# Designing a minibinder against a Paenibacillus DUF6978 protein

The surface this binder covers is a set of strands, rich in arginine and lysine, and the loops beside them. It belongs to a DUF6978 family protein from Paenibacillus, and the 93-residue minibinder reaches it mainly with helix 2, helix 3 and the loop connecting them. All structures and outcomes here come from a prediction model, so real binding may differ.

Target: MLSQKEADELIELIKYLQQYNSVAIPSLGEKTQLIANSVEGEFIVDIRRGRIDVFQATFQTRYKKNIPLIRLDLEGPEHQNPDGMIIPCPHLHIYREGFDLKWAFPVETEADSNFPDLGNLVQVLIDYLKYNNITSVPTNIIDSIL

Starting binder: QQLRQYTEDEIERMYQFAQQQVALLEELASGGDDQEAWNLAQDLREDFADMFLDDFALYDDDEVENYLKYSIKVALKYLERKRQQRQQQQQQQ

This is the structural model for those sequences.
């Protein structure tokens, strides 16, 4: 639906998270949603946690509720890209015109990378919001199981 | 409102696949009174049911199947560790 130029502009667009008193990384098998606003409309950040592994989490950004732009999978099955390449977790899915989120890319975890501490889900949420150019990050983020 | 609509046939195949995977977990648990294995099987059924709701917008149908397979592998590894721990404790008593 989106051209690649439109998708890239939406990914880079500055967004403003709604005001939340606190945000919790959900408990096992639960999900939560955060809403961010922009001059181009509403974005939703989905956070889902697996039922068994405390580090199995998915973070996704959607434009206008039904257009996924980015998804971060921390632990889970490896992904096969349209060119046949196998991309293990952790990986980022990024919108490609004609492919939706079918393209995944490895996540680098070096100290000055975008996601330097994937074992800390509170920090991952902060880094994920920054990766999406979402500002107004909540001051009180907790992990529901800690 | 939904990001993806599955056809009736796709829903049925995914549901049959999920039931087969949960039945495998239940068979592995049935070698004794293993409440934890039964609880994990029910959790996986609930997780699969959630995959048919708005959360299925996170994954396409191939990804849903792969996520379920992955979750079963994790559950089986967890159950095997728990069985070994119980056997070691019984041998020490």
């Amino acid at each position: 639906m989106l051209s690649q130029k439109e998708a890239d502009e939406l990914i880079e667009l500055i967004k403003y998270l709604q005001q939340y008193n606190s945000v919790a990384i959900p408990s096992l098998g639960e999900k939560t949603q955060l809403i961010a606003n922009s001059v181009e409309g509403e974005f939703i950040v989905d956070i889902r946690r697996g039922r068994i592994d405390v580090f199995q989490a998915t973070f996704q950004t959607r434009y206008k509720k039904n257009i996924p732009l980015i998804r971060l999978d921390l632990e889970g099955p490896e992904h096969q890209n349209p060119d046949g390449m196998i991309i293990p977790c952790p990986h980022l899915h990024i919108y490609r015109e004609g492919f939706d989120l079918k393209w995944a890319f490895p996540v680098e975890t070096e100290a000055d990378s975008n996601f330097p501490d994937l074992g800390n889900l509170v920090q991952v949420l902060i880094d994920y919001l920054k990766y999406n150019n979402i500002t107004s990050v909540p001051t009180n983020i907790i992990d529901s199981i800690l | 409102q939904q990001l993806r609509q599955y056809t009736e046939d796709e829903i049925e195949r995914m549901y049959q696949f999920a039931q087969q995977q949960v039945a495998l977990l239940e068979e592995l648990a049935s070698g004794g009174d293993d409440q934890e294995a039964w609880n994990l099987a029910q959790d996986l059924r609930e997780d699969f049911a959630d995959m048919f709701l708005d959360d299925f917008a996170l994954y396409d149908d191939d990804e849903v199947e792969n996520y379920l397979k992955y979750s079963i592998k994790v559950a089986l590894k967890y159950l095997e560790r728990k069985r070994q721990q119980r056997q070691q404790q019984q041998q020490q008593q």

Each variant is compared with the parent sequence, meaning the best design so far. Target residues are labelled as such, and all others are the binder's.

## Helix 3 and the target's Pro77 loop

The first variant is E46D/Y59F/Y70I. Glu46 forms a salt bridge with target Arg51, Tyr59 hydrogen-bonds to target Thr58, and Tyr70 lies against target Gln56, Glu75, Gly76 and Pro77. Predicted binding is greatly reduced, and the model cannot place the binder reliably. The shorter acid, the missing hydroxyl and the lost ring could each be responsible.

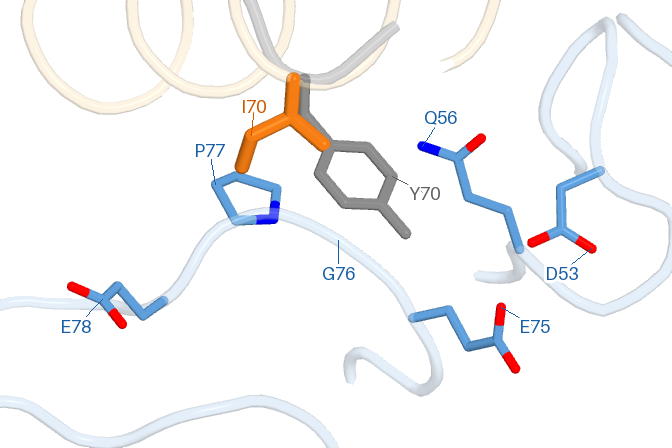
Y70I near target Gln56, Gly76 and Pro77, with the old side chain gray, the new one orange and target residues blue. In every panel, a dashed line is a polar contact in that particular model; some don't hold up in repeat predictions, and the text doesn't count them.

L3V/L44F/Y70A changes the same tyrosine, plus two leucines: Leu3 touches target Asn66, and Leu44 touches target Ile52. This is expected to be a much weaker binder, with no dependable docking. Alanine probably leaves the proline uncovered, and phenylalanine may crowd target Ile52.

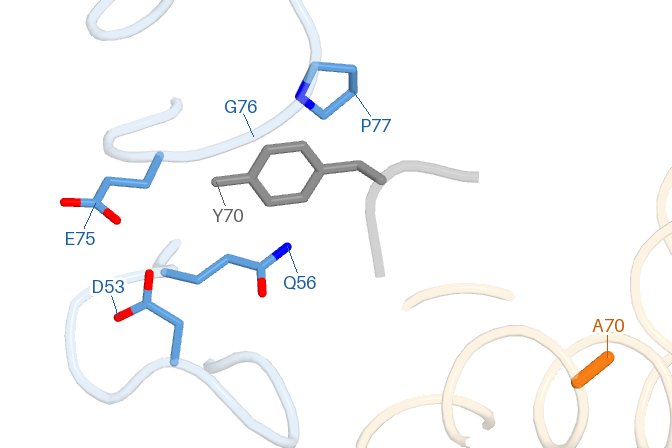
Y70A beside target Gln56, Glu75, Gly76 and Pro77.

In D47G/Y70L/A75K, Tyr70 is swapped along with Asp47, which pairs with target Arg48 and Arg51, and Ala75, which has no lasting contact. Predicted affinity is far lower, and the binding mode is uncertain. Glycine removes a charge partner and tends to loosen helices, while leucine lacks a flat face to lay over proline.

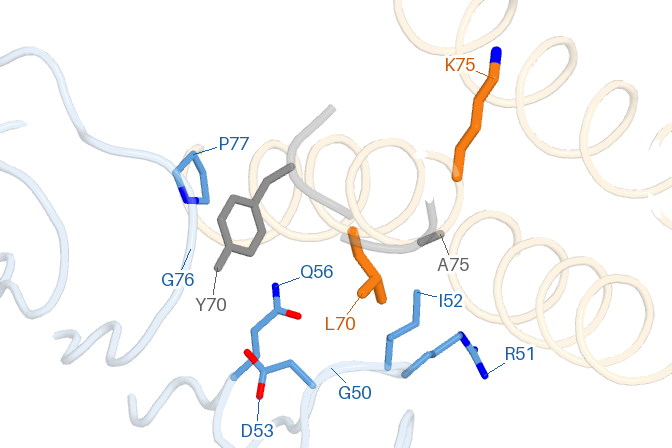
Y70L and A75K with target Ile52, Gln56 and Pro77.

Q1N/D60V/Y70S combines another swap of that tyrosine with changes at Gln1, which makes no steady contact, and Asp60, which grazes target Lys102. Predicted binding drops sharply, leaving no trustworthy complex. Since the other two positions contribute so little contact, losing the ring is the likeliest cause.

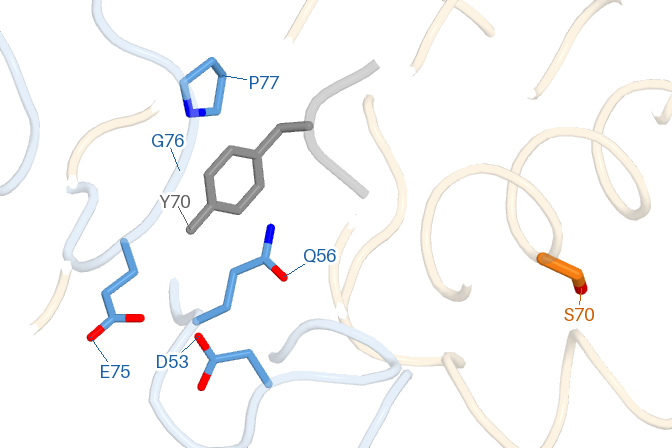
Y70S next to target Gln56, Gly76 and Pro77.

## The target's Arg51 and Arg71

L3D/E46I/E63I replaces Leu3, next to target Asn66, and two glutamates: Glu46 pairs with target Arg51, and Glu63 with target Arg71. The result is a much lower predicted affinity and no clear placement. Isoleucine cannot form salt bridges, so both arginines presumably lose a partner.

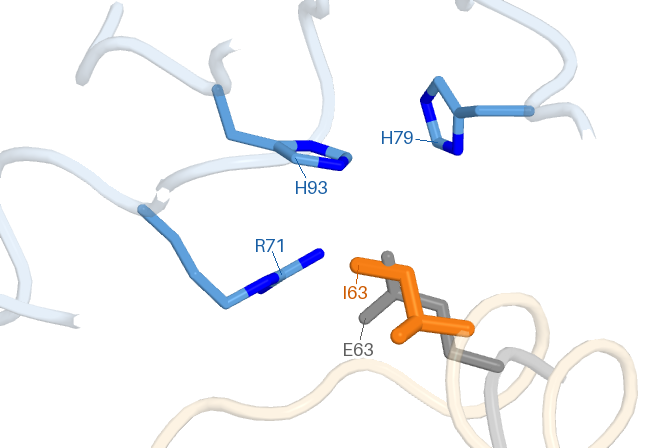
E63I with target Arg71, His79 and His93.

Next comes L3D/D47Y/Y59N. Besides Leu3, it alters Asp47, the partner of target Arg48 and Arg51, and Tyr59, which touches target Thr58 and Arg71. Predicted binding is heavily reduced, and no convincing complex forms. Tyrosine cannot supply the aspartate's charge, and asparagine may be too short to cover target Arg71.

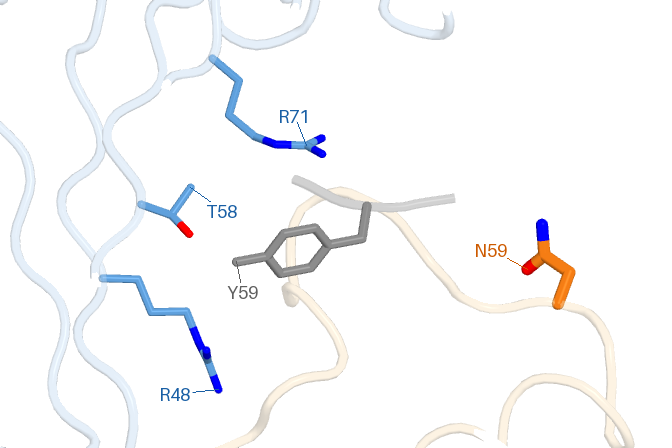
Y59N near target Arg48, Thr58 and Arg71.

## Helix 2 and the connecting loop

In D43A/L44I/F56D, Asp43 only brushes target Arg51, Leu44 rests against target Ile52, and Phe56 has no consistent partner. Predicted binding is improved, and this becomes the parent sequence. Asp56 forms salt bridges with target Lys31 and Arg62 and a hydrogen bond with target Gln33, which plausibly outweigh the like charge of nearby target Asp46. Ala43 settles against target Arg51 and Ile44 keeps the contact with target Ile52, so the gain may be shared.

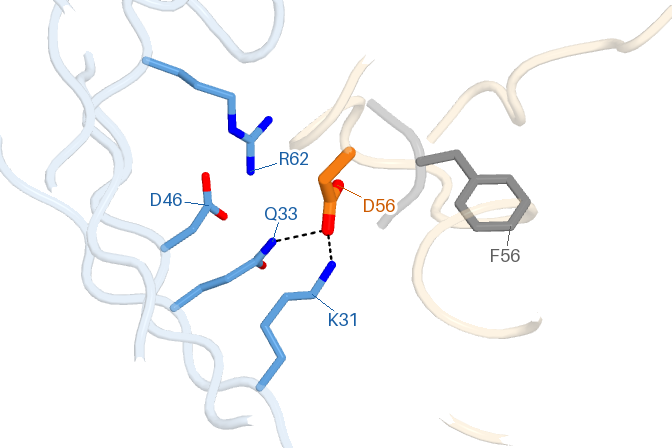
F56D among target Lys31, Gln33, Asp46 and Arg62.

L40M/E46W/D47W changes Leu40, which grazes target Ile52, and two acids that grip target Arg51, with Asp47 also reaching target Arg48. The variant is expected to bind far more weakly, and its position is unresolved. Tryptophan can stack against arginine, but here that apparently cannot replace charge pairing, or the rings do not fit.

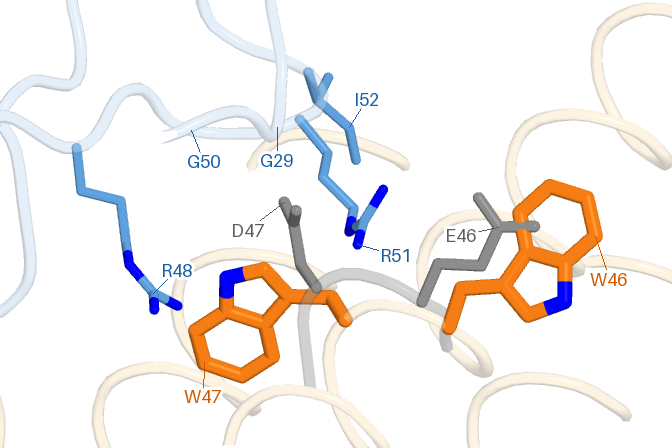
D47W and E46W around target Arg48, Arg51 and Ile52.

L40I/I44M/L58I is a set of hydrophobic exchanges. Leu40 skims target Ile52, Ile44 sits against it, and Leu58 touches target Asp46, Arg48 and Gln60. Predicted affinity is lower. The helix contacts persist, and Ile58 keeps a backbone hydrogen bond to target Arg71, but its packing shrinks to target Gln60. Branching close to the backbone may restrict its reach.

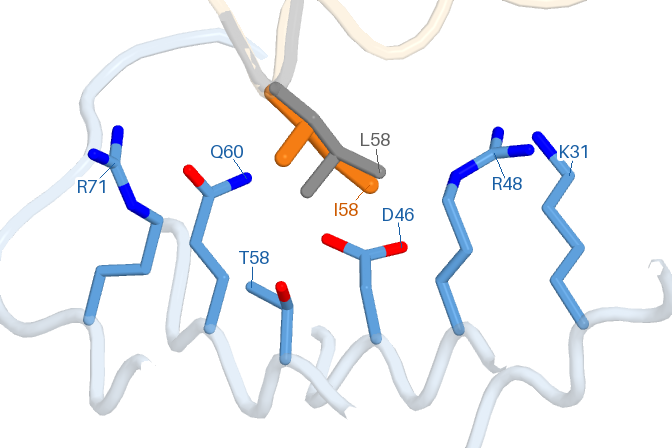
L58I with target Asp46, Arg48, Gln60 and Arg71.

L58F/Y67N/Y70W swaps that same leucine and two tyrosines. Tyr67 touches target Gln56, Gly76 and Pro77, while Tyr70 covers target Glu75 through Pro77 and hydrogen-bonds to the backbone there. This is expected to be a stronger binder, and all three swaps carry forward. Phe58 reaches target Gln60, Arg62, Asn66 and Pro68, Trp70 preserves the tyrosine's contacts, and Asn67 retains only target Pro77. Larger ring surfaces at 58 and 70 are a reasonable explanation, though no swap is tested alone.

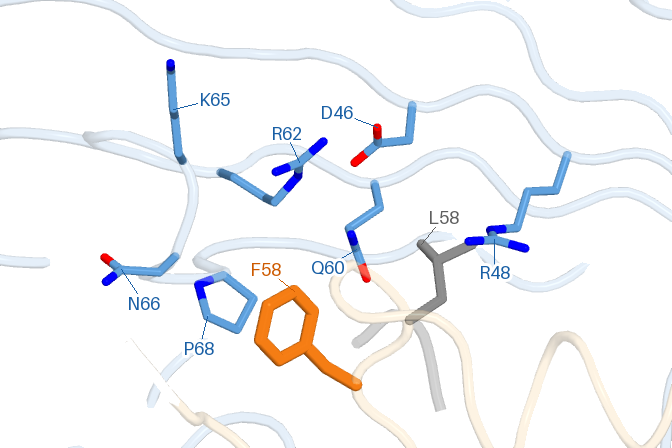
L58F with target Gln60, Arg62, Asn66 and Pro68.

With I44V/D56K/Y59N, the residues replaced are Ile44 against target Ile52, Asp56 paired with target Lys31, Arg48 and Arg62, and Tyr59 against target Arg71. Predicted binding is strongly reduced. The binder shifts, Val44 hardly reaches its partner, and neither Lys56 nor Asn59 holds a contact. A lysine facing this basic patch is probably repelled, adding to the lost packing.

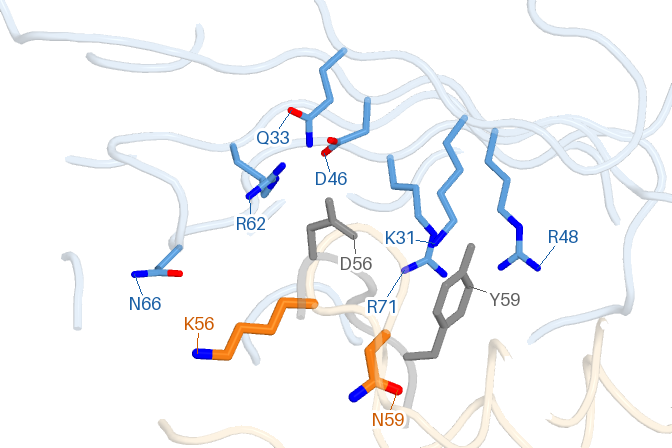
D56K and Y59N with target Lys31, Arg48, Arg62 and Arg71.

## The helices on either side

L3H/E46Y/N66V changes Leu3, now scarcely touching target Asn66, together with Glu46 at target Arg51 and the binder's own Asn66 at target Pro77. Predicted affinity falls a long way, and the model finds no reliable arrangement. Losing the acid at 46 is a plausible cause, and valine is also a poor helix former.

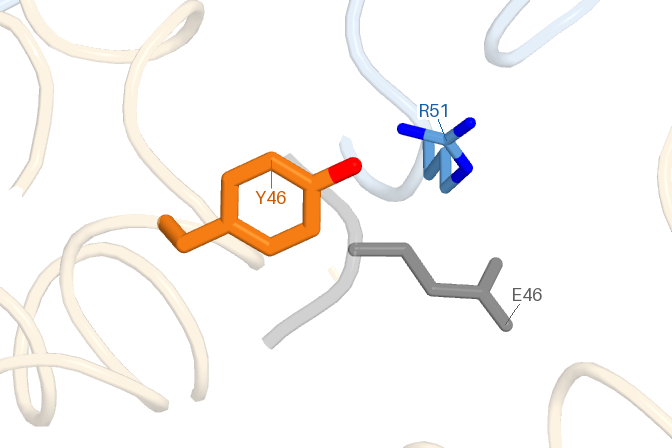
E46Y beside target Arg51.

In L40V/I44Y/W70S, Leu40 and Ile44 both contact target Ile52, and Trp70 spans target Glu75 through Pro77. A much weaker binder is expected, without a credible docked structure. Serine gives up the broad ring, and tyrosine may be too bulky at 44, so both helices could lose their footing.

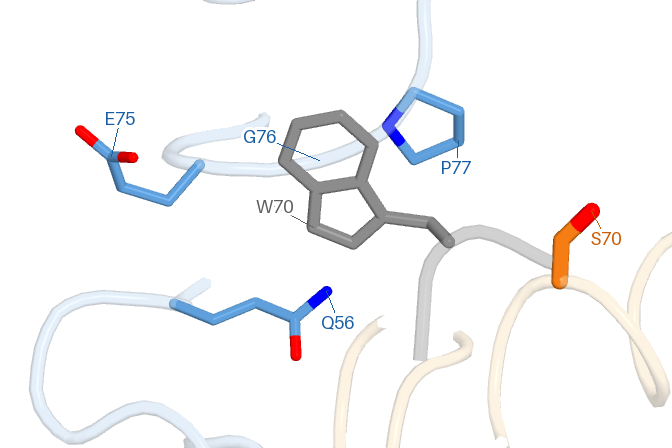
W70S with target Gln56, Glu75, Gly76 and Pro77.

## The loop across the strands and its neighbours

D54E/A57F/E65R alters Asp54, which pairs with target Arg48, and Ala57 and Glu65, neither of which steadily touches the target. Predicted affinity is higher, making this the new parent sequence. Phe57 lies across target Lys31, Asp46, Ile47, Arg48, Thr58 and Gln60, Glu54 pairs with target Lys31, and Arg65 remains out of contact. The ring probably supplies much of the gain, since even charged side chains offer nonpolar stems to pack against.

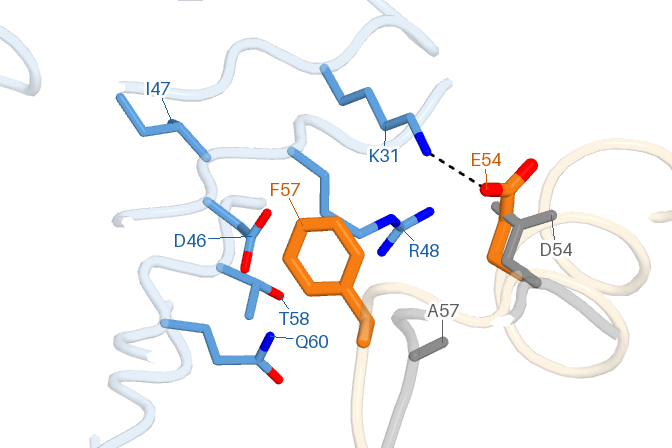
A57F and D54E with target Lys31, Asp46, Arg48, Thr58 and Gln60.

F58G/N66D/A75G replaces Phe58, which touches target Arg62, Asn66 and Pro68, the binder's Asn66 beside target Pro77, and the noncontacting Ala75. Predicted binding is reduced. Gly58 keeps the backbone hydrogen bonds to target Gln60 and Arg71 but loses the ring's packing, while Asp66 still meets the proline. The missing ring is the likely cost, perhaps along with a more flexible backbone.

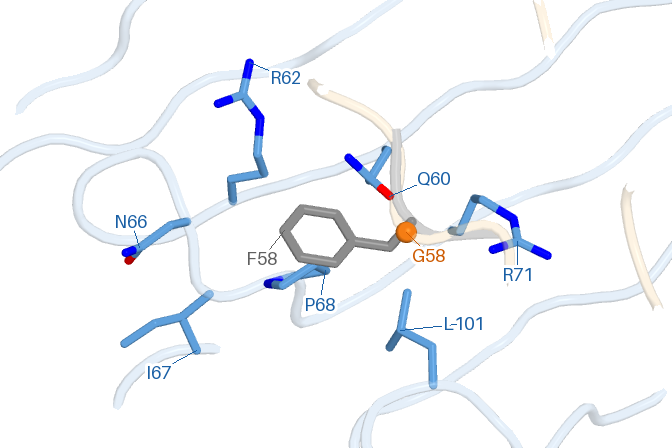
F58G near target Gln60, Arg62, Asn66 and Pro68.

E46D/D47G/Y59K changes two acids that hold target Arg51, plus Tyr59, which touches target Arg48, Thr58 and Arg71. This variant is expected to be a far weaker binder. It shifts on the target, and although Asp46 retains its salt bridge, Gly47 makes no lasting contact and Asp50 loses target Arg51. Lys59 also puts positive charge beside target Arg71, so lost attraction and new repulsion probably combine.

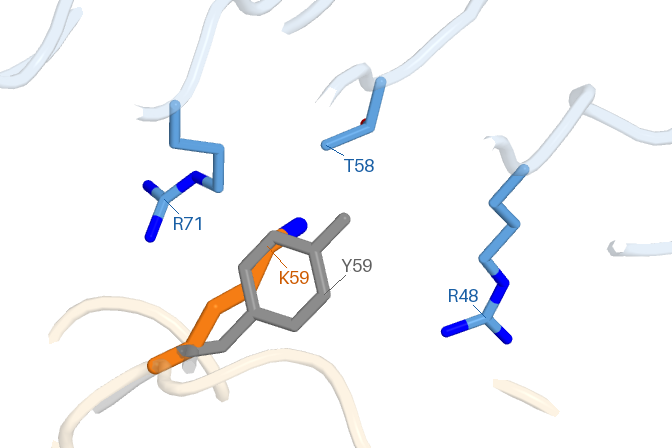
Y59K with target Arg48, Thr58 and Arg71.

In L24E/F58G/W70Y, Leu24 has no steady target contact, Phe58 meets target Arg62, Asn66 and Pro68, and Trp70 covers target Gln56 and Glu75 through Pro77. Predicted affinity comes out lower. Glu24 makes no contact either, Gly58 keeps only backbone hydrogen bonds, and Tyr70 touches just target Gly76 and Pro77. Reduced packing could explain this, but because F58G is present, the cost of tyrosine itself is unclear.

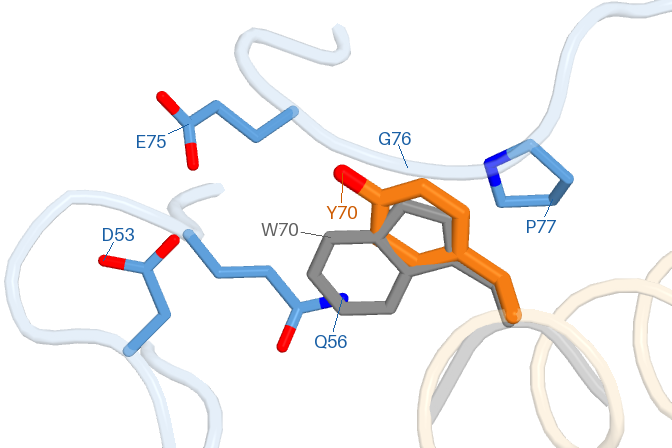
W70Y beside target Gln56, Glu75, Gly76 and Pro77.

L40K/A43S/F57N swaps Leu40, at the fringe of target Ile52, Ala43 against target Arg51, and Phe57, spread over the strands around target Arg48. Predicted binding is greatly reduced, and the binder's placement becomes unreliable. All three swaps are more polar, and giving up the broad contact of Phe57 probably matters most.

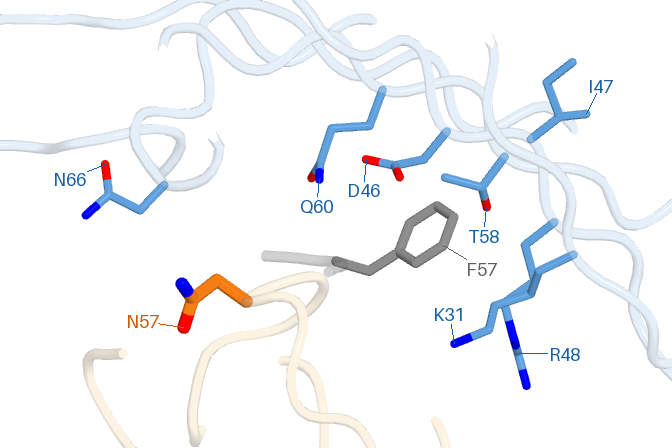
F57N with target Lys31, Asp46, Arg48, Thr58 and Gln60.

## What the target wants from a binder

The best design overall carries D43A/L44I/D54E/F56D/A57F/L58F/E65R/Y67N/Y70W. Its interface is modelled with confidence, and its predicted binding is much improved over the start.

Final binder: QQLRQYTEDEIERMYQFAQQQVALLEELASGGDDQEAWNLAQAIREDFADMFLEDDFFYDDDEVRNNLKWSIKVALKYLERKRQQRQQQQQQQ

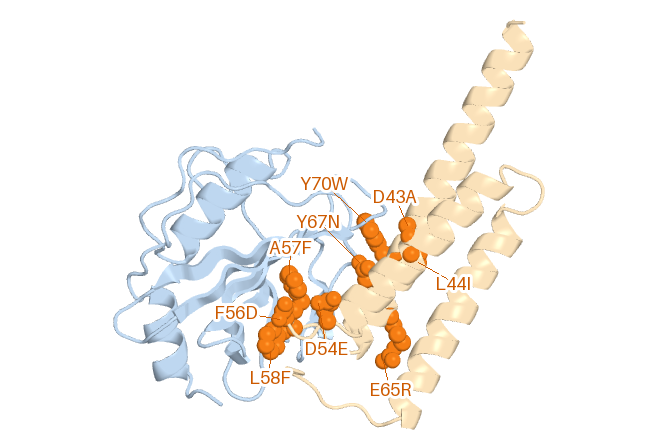
The whole final complex, with the target pale blue, the binder pale orange and side chains that differ from the start as orange spheres.

The predictions favor acids facing the target's basic residues: Glu46, Asp47 and Asp50 around target Arg51, Glu54 and Asp56 at target Lys31, Asp56 also at target Arg62, and Glu63 at target Arg71. They also favor an aromatic run of Phe57, Phe58 and Tyr59 across the strands, and a large ring at 70 over target Gly76 and Pro77. On helix 2, a small Ala43 suits target Arg51, and a medium aliphatic residue such as Ile44 suits target Ile52.

The changes to avoid, according to the predictions, are removing the acids around target Arg51, placing lysine at 56 or 59, putting a ring at 44, and replacing the rings at 57, 58, 59 or 70 with small or nonaromatic residues. Every variant combines several swaps, so these preferences are inferred from patterns, and swaps such as E65R and Y67N may simply be passengers.